# Minibinder swaps against an HTH arsR-type domain

The target was an HTH arsR-type domain-containing protein from the Terrabacteria group.

Target sequence: MEVEPGVAAAAELFKILGSEPRLTLLRFIRTAPSTVGTIADATGMSQPLVSQHLRTLRQAGLVAATRSGKEMTYRLSDDHVAHVIDDAIAHTQEPRTAASAHPPQTTTEHHRTKDTP

Starting binder, the first reference: MKSVKELKEEYTARFKKVIAEAEELAAYYEPLLENGEPVSPRGDEFSTTFNEAFELYFDLNDMYRENAPRKEIEDLLEDMDEALDKLKELSQ

Predicted structure:
Amino acid sequence: MEVEPGVAAAAELFKILGSEPRLTLLRFIRTAPSTVGTIADATGMSQPLVSQHLRTLRQAGLVAATRSGKEMTYRLSDDHVAHVIDDAIAHTQEPRTAASAHPPQTTTEHHRTKDTP
Amino acid sequence: MKSVKELKEEYTARFKKVIAEAEELAAYYEPLLENGEPVSPRGDEFSTTFNEAFELYFDLNDMYRENAPRKEIEDLLEDMDEALDKLKELSQ
Repeated sequence: MEVEPGVAAAAELFKILGSEPRLTLLRFIRTAPSTVGTIADATGMSQPLVSQHLRTLRQAGLVAATRSGKEMTYRLSDDHVAHVIDDAIAHTQEPRTAASAHPPQTTTEHHRTKDTP
Repeated sequence: MKSVKELKEEYTARFKKVIAEAEELAAYYEPLLENGEPVSPRGDEFSTTFNEAFELYFDLNDMYRENAPRKEIEDLLEDMDEALDKLKELSQ
């Protein structure tokens, strides 16, 4: 099966986004560009851990930074990243009335019993 | 006086060498931080400096690509000197 180039890159992107701490950090900086210290204070992560996540995200092109003196202010790279995160979260919070109506299926009943990797 | 291009090439090479020397120690600390395990004050300083060195390198690349004024690049390189020297010391 041939994988289109955009699909492979998107899959890699989703692997990076599949981290609860990184998603939490991205949601926070989406509201306002922020420094490591501000992010650490808001998220409860240590500053070294925040720095480590920002390095990973910046290498992946998901965040951009602006230098101000010796401090770095981080923001999402573009609106596409913000929309992906917003849509994913909105989807998980939607009522399951319209999308879950299936005739008797082979399966499985509960979606709440799984979740923690 | 070195050109901006020569400075970028010099600092890129120095960055790569210092990072390569630090990578084994970085691989030791990164999972500890992610798991919330305690690290020593020296380990915190190492991890912070390691990530700072990457951030300065990313900034150098951005400034070079965007034709930032030489003075701004030189100011960044002073910070990069400090970070790379510190990282090299912490990697010993």

All structures and changes in binding described here were predicted, not measured.

## Design 1: F54Y and E55D

Swapping F54Y and E55D together in binder helix 2 was predicted to stabilize the complex, and this design became the reference. Y54 lay against target R55, as the phenylalanine had. The shorter D55 kept the salt bridge to target R58 and the hydrogen bond to target Y74, and also touched target M72. Elsewhere, binder D44 loosened its contact with target P48. Neither swap could be credited separately.

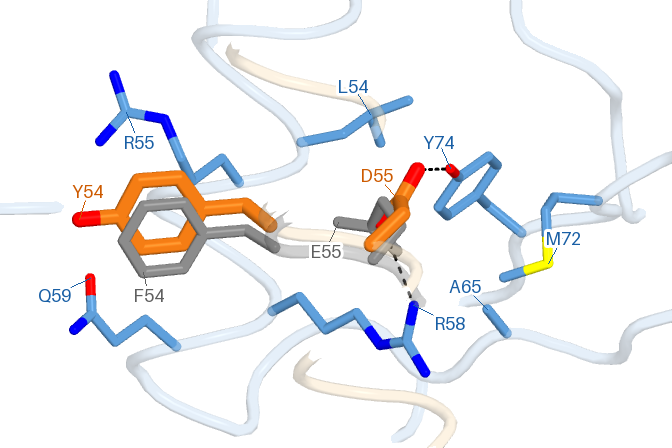
F54Y and E55D near target R55, R58, M72 and Y74, with old side chains in gray, new ones in orange and target residues in blue. Here and below, any dashes link polar atoms that lie close in one sampled model; some don't hold up in repeat predictions, and the text doesn't count them.

## Design 2: E30P

E30P, in binder helix 1, was expected to hurt binding badly and was dropped. E30 had rested against target Q52, whereas the proline variant could not be placed reliably on the target. Proline lacks the backbone NH that a helix needs, so it may have distorted this region as well as removing the acid.

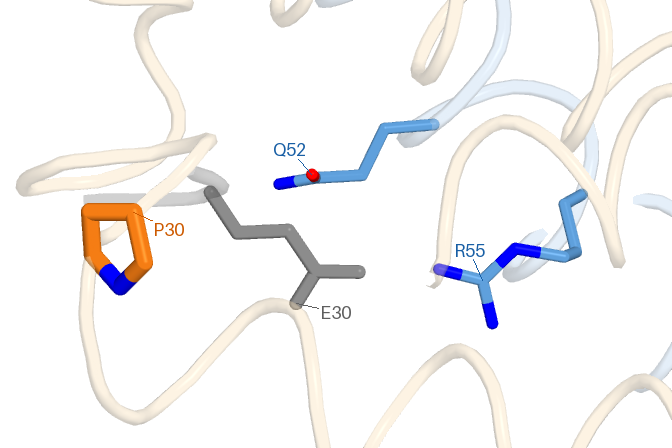
E30P, overlaid on the reference pose, with target Q52 and R55.

## Design 3: D59Q

The helix 2 swap D59Q left predicted binding essentially unchanged, and the reference stayed. Binder D59 had formed salt bridges with target R58 and R67. The neutral glutamine instead hydrogen-bonded to R58 and touched target M72. Other contacts appeared, including a salt bridge from binder D79 to target K70, and these may have offset the lost charge pairing.

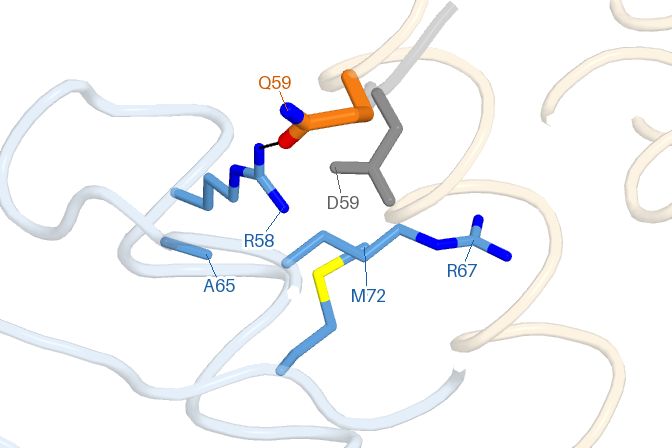
D59Q among target R58, A65, R67 and M72.

## Design 4: D44I

D44I, in helix 2, was expected to help binding and was carried forward in a new reference. The aspartate had only grazed target P48, while isoleucine settled against it. A branched hydrocarbon probably suited the nonpolar proline ring better than a carboxylate did. Binder E30 also regained a backbone hydrogen bond with target Q52.

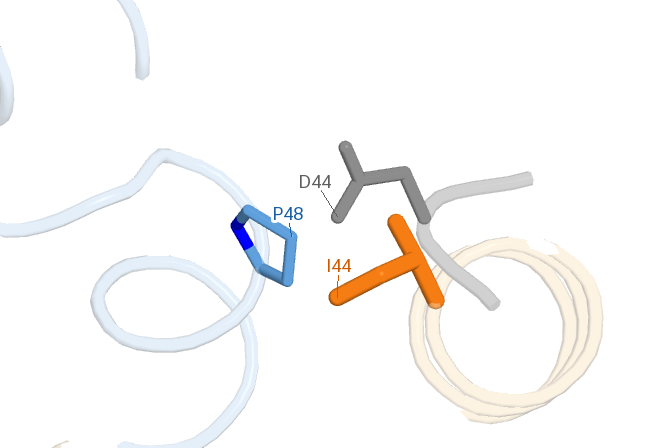
D44I beside target P48.

## Design 5: E30Y and F50Y

Combining E30Y in helix 1 with F50Y in helix 2 was predicted to destabilize the complex strongly, so neither was kept. Y30 still touched target Q52 but lost the glutamate's backbone hydrogen bond with it, along with the salt bridge to target R55. Y50 lay against R55 just as F50 had. The contacts pointed toward position 30 as the cause, though the swaps were not separated.

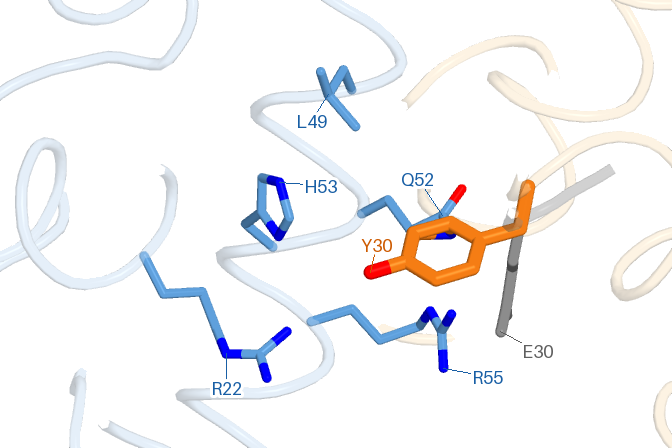
E30Y with target L49, Q52, H53 and R55.

## Design 6: E52K

Reversing a charge in binder helix 2 with E52K made no appreciable difference to predicted binding, and the reference was retained. Neither side chain made lasting contact with the target, which probably explained the tolerance. Binder L76 came to rest against target R67, with no evident benefit.

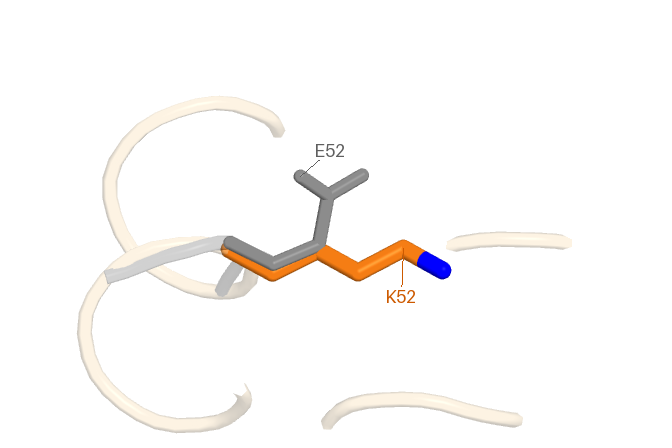
E52K, with no target residue near enough to be drawn.

## Design 7: D55E and L76Y

D55E in helix 2, paired with L76Y in helix 3, was expected to hurt considerably, and the design was set aside. E55 preserved the salt bridge to target R58 and the hydrogen bond to target Y74. Y76 leaned on target R67, which the leucine had only brushed, and binder D79 gained a salt bridge to R67. These contacts did not explain the loss. One possibility was that the bulky tyrosine fitted poorly among the binder's helices.

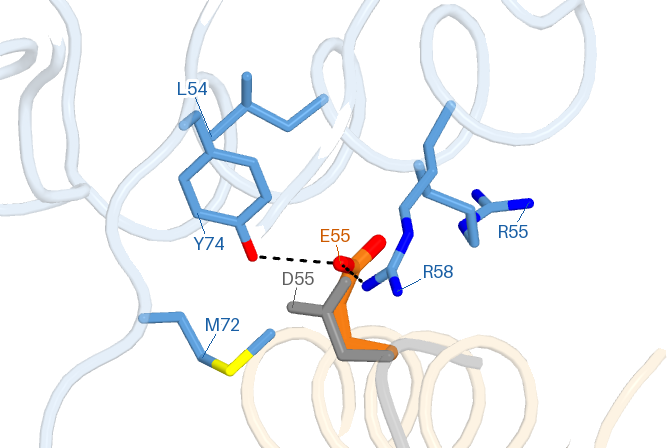
D55E near target R55, R58, M72 and Y74.

## Design 8: D55E and D59Q

Together, the helix 2 swaps D55E and D59Q were predicted to stabilize the complex, and both entered the new reference. The longer E55 kept its bonds to target R58 and Y74 while lying against target M72 and Y74. Binder Q59 gave up the aspartate's salt bridges to target R58 and R67, stayed against M72 and hydrogen-bonded to the backbone of target A65. In helix 3, binder L76 met R67, and D79 paired with target R67 and K70.

An amide can donate a hydrogen bond to a backbone carbonyl, which a charged aspartate cannot. Since D59Q alone had been neutral in an earlier background, the gain may have depended on the combination. The result also cast suspicion on L76Y in design 7.

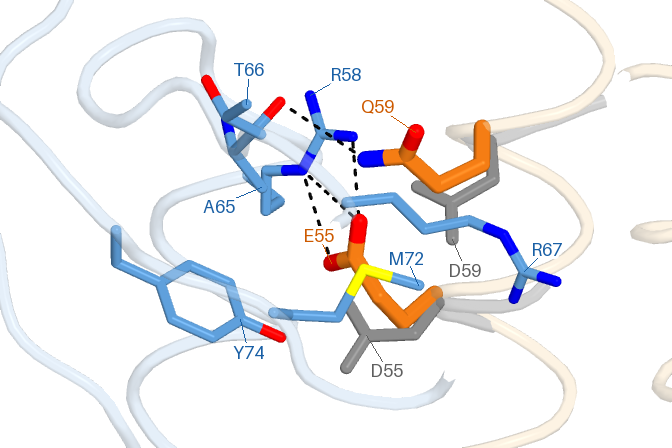
D55E and D59Q facing target R58, A65, R67, M72 and Y74.

## Design 9: Y54V and E55Y

The neighboring helix 2 swaps Y54V and E55Y were predicted to be severely destabilizing and were discarded. No trustworthy binding arrangement emerged. Valine removed the ring that had lain against target R55, and tyrosine removed the acid that had bound target R58 and Y74. Either loss could have been responsible.

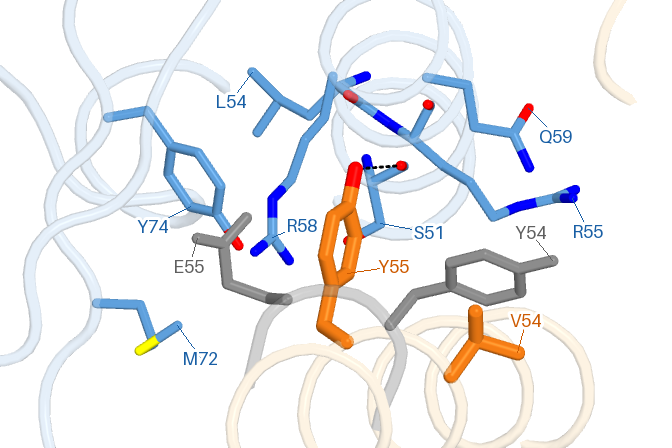
Y54V and E55Y with target R55, R58, M72 and Y74.

## Design 10: N51Q and F58W

Enlarging two helix 2 residues through N51Q and F58W was expected to hurt a great deal, and the reference stood. Q51 kept the asparagine's contact with target S51 and hydrogen bond to target R55, and spread onto target Q52 and R55. W58 retained the phenylalanine's contacts with target R58 and Q59 and also reached R55. The broader contact did not account for the loss, although crowding around R55 was plausible.

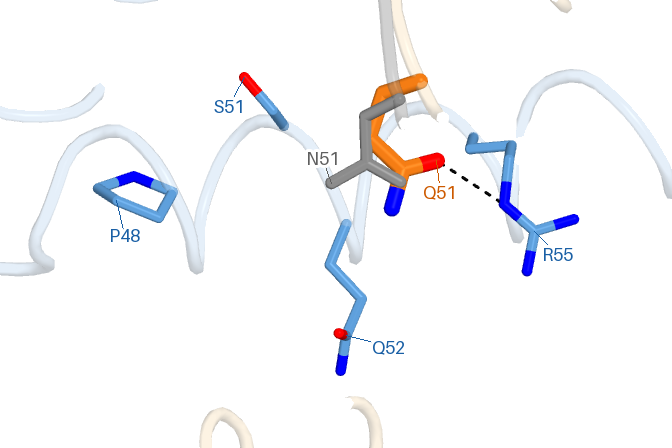
N51Q near target P48, S51, Q52 and R55.

## Design 11: T48V and F50Y

With T48V and F50Y, both in helix 2, predicted binding held roughly level, and neither was adopted. Binder V48 sat against target P48, which the threonine had scarcely reached, and Y50 kept the ring contact with target R55. The apparent tolerance of F50Y here strengthened the inference that E30Y had caused the loss in design 5.

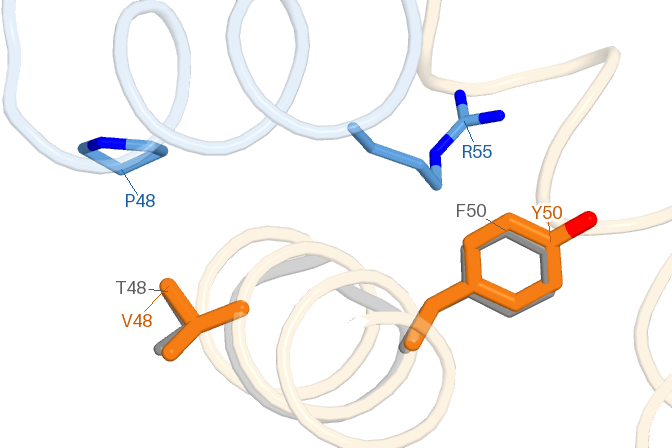
T48V and F50Y beside target P48 and R55.

## Design 12: F50Y and E55K

F50Y combined with E55K in helix 2 was predicted to destabilize the complex sharply, leaving the reference in place. The model found no dependable way to seat this binder. As F50Y had been tolerated in design 11, the lysine was the likelier cause. It replaced the acid paired with target R58 with a positive charge that would be expected to repel it.

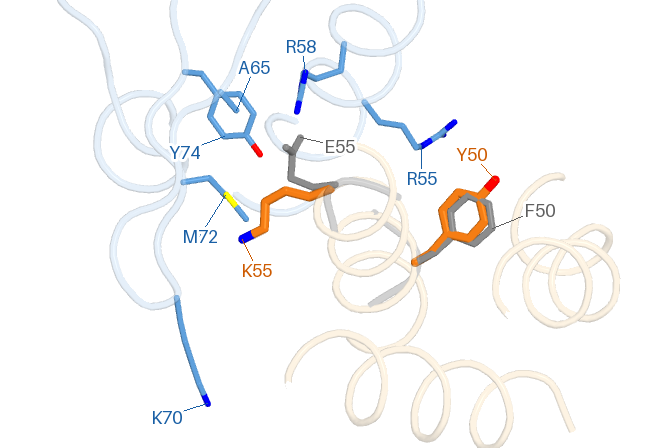
F50Y and E55K, superimposed on the reference pose, with target R55, R58, M72 and Y74.

## Design 13: E55D and L76P

E55D in helix 2 and L76P in helix 3 were together expected to hurt substantially and were not kept. D55 still bound target R58 and Y74 but no longer touched target M72, and binder Q59 lost its hydrogen bond to the target A65 backbone. P76 remained against target R67. Aspartate at 55 had served in earlier references, so proline disrupting helix 3 was a reasonable suspect, though the shorter acid may have contributed.

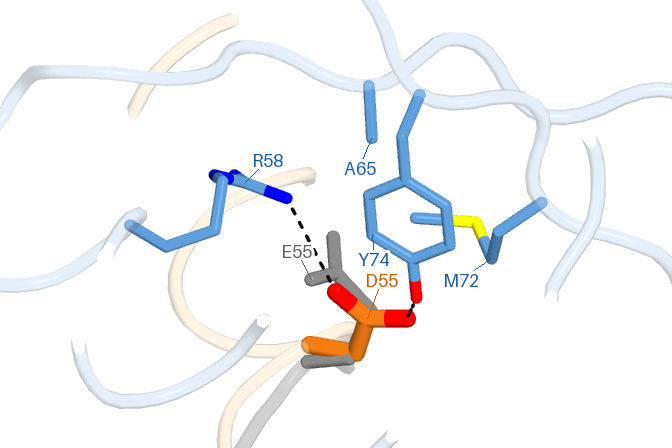
E55D near target R58, A65, M72 and Y74.

## Design 14: N51H

On its own, the helix 2 swap N51H was predicted to destabilize the complex, so the asparagine stayed. Histidine kept the contact with target S51 and the hydrogen bond to target R55, and additionally touched target Q52. No lost contact explained the outcome. As with glutamine in design 10, a larger side chain may have fitted this spot less comfortably.

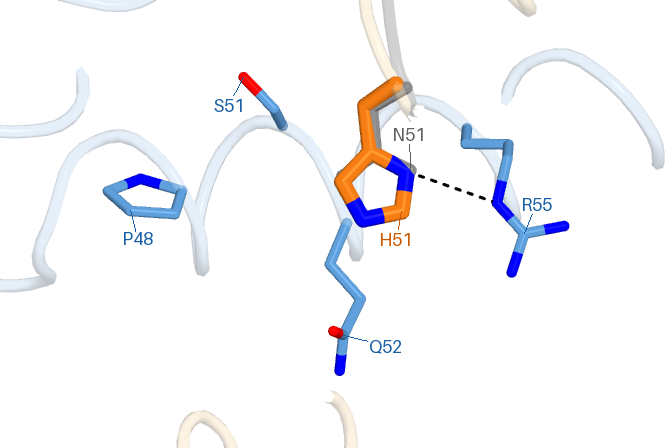
N51H among target P48, S51, Q52 and R55.

## Design 15: L33F and D75S

L33F in helix 1 and D75S in helix 3 were expected neither to help nor to hurt overall, and were left out. F33 extended the leucine's contact with target P48 to target L49, while position 75 stayed at the fringe of target R67. Binder I44 lost touch with P48, and binder D79 lost its salt bridge to target K70, so gains and losses may have cancelled.

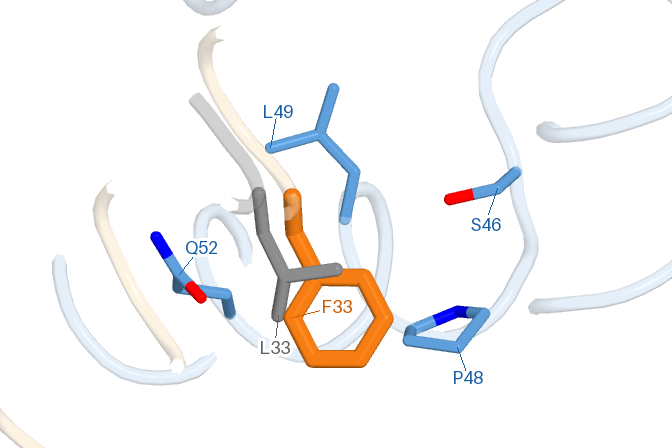
L33F next to target P48, L49 and Q52.

## Design 16: N51D and Y54H

Predicted stability hardly moved with N51D and Y54H in helix 2, and the reference was unchanged. D51, similar in size to asparagine, formed a salt bridge with target R55 and hydrogen bonds to target S51 and the target Q52 backbone. H54 lay against R55 as the tyrosine had, and binder T48 met target P48. The added bonds may have been offset by the cost of burying a charge or by the smaller ring at 54.

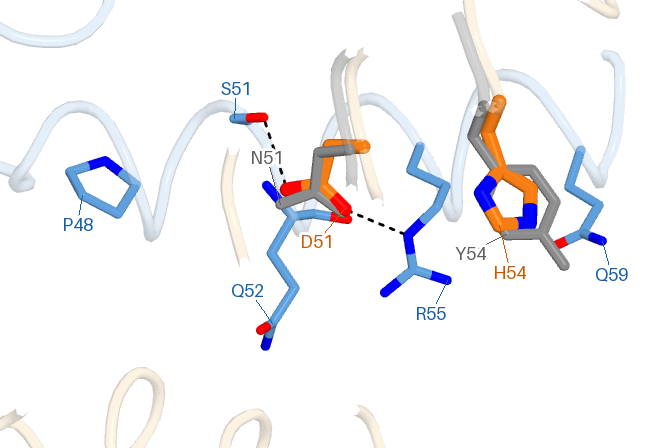
N51D and Y54H around target S51, Q52 and R55.

## Design 17: E82I

E82I, in helix 3, was predicted to be about neutral and was not retained. The glutamate had made only glancing contact with target K70, and isoleucine had no persistent target partner. This position probably contributed little to the interface.

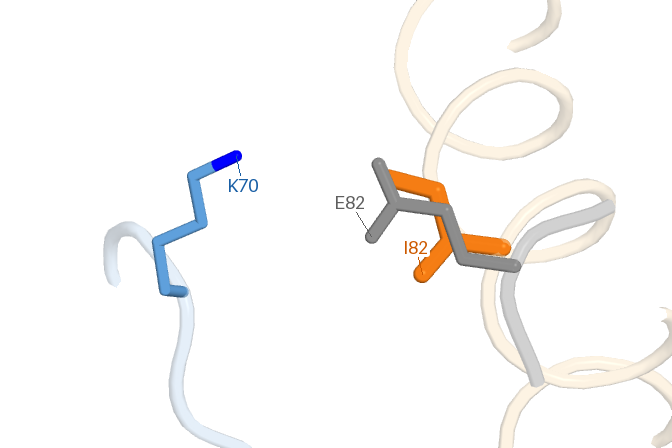
E82I near target K70.

## The final binder

Design 8 was the best overall and was predicted to form a much more stable complex than the starting binder, with a confidently modelled interface. It carried D44I, F54Y and D59Q, with position 55 restored to its original glutamate.

Final sequence: MKSVKELKEEYTARFKKVIAEAEELAAYYEPLLENGEPVSPRGIEFSTTFNEAYELYFQLNDMYRENAPRKEIEDLLEDMDEALDKLKELSQ

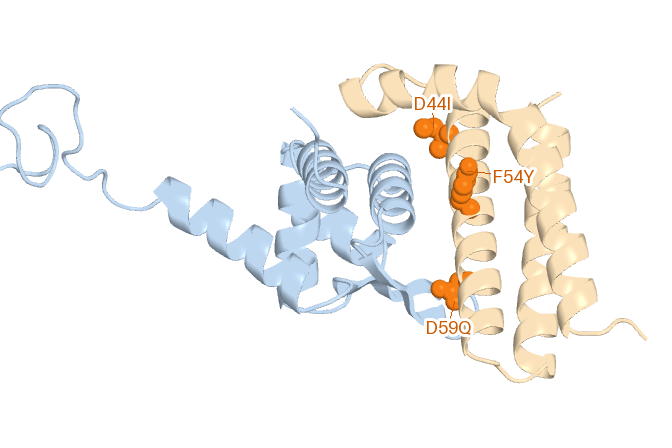
The final complex, with the target in pale blue, the binder in pale orange and side chains that differ from the start as orange spheres.

## What the predictions favored

The modelled interface centered on target R55 and R58. Around R55, the predictions favored an acid at binder position 30, rings at 50 and 54, and a compact polar residue at 51, either asparagine or, alongside H54, aspartate. For R58, they favored an acid at binder position 55, where glutamate also engaged target Y74 and M72. Binder F58 and D62 completed the contacts with R58, though D62 was never varied.

At one end of the interface, nonpolar residues at binder positions 33 and 44 suited target P48, and D44I was the only lone swap expected to help. At the other end, glutamine at 59, together with E55, reached the target A65 backbone, while binder L76 and D79 met target R67 and D79 also paired with target K70. Binder positions 52 and 82 appeared to matter little.

The predictions argued against proline within the helices, losing the acid at 30 or 55, and histidine at 51. Q51, W58, V54 and Y76 also warranted caution, although each appeared only in an unfavorable pair. Added contacts were often not enough to improve predicted binding.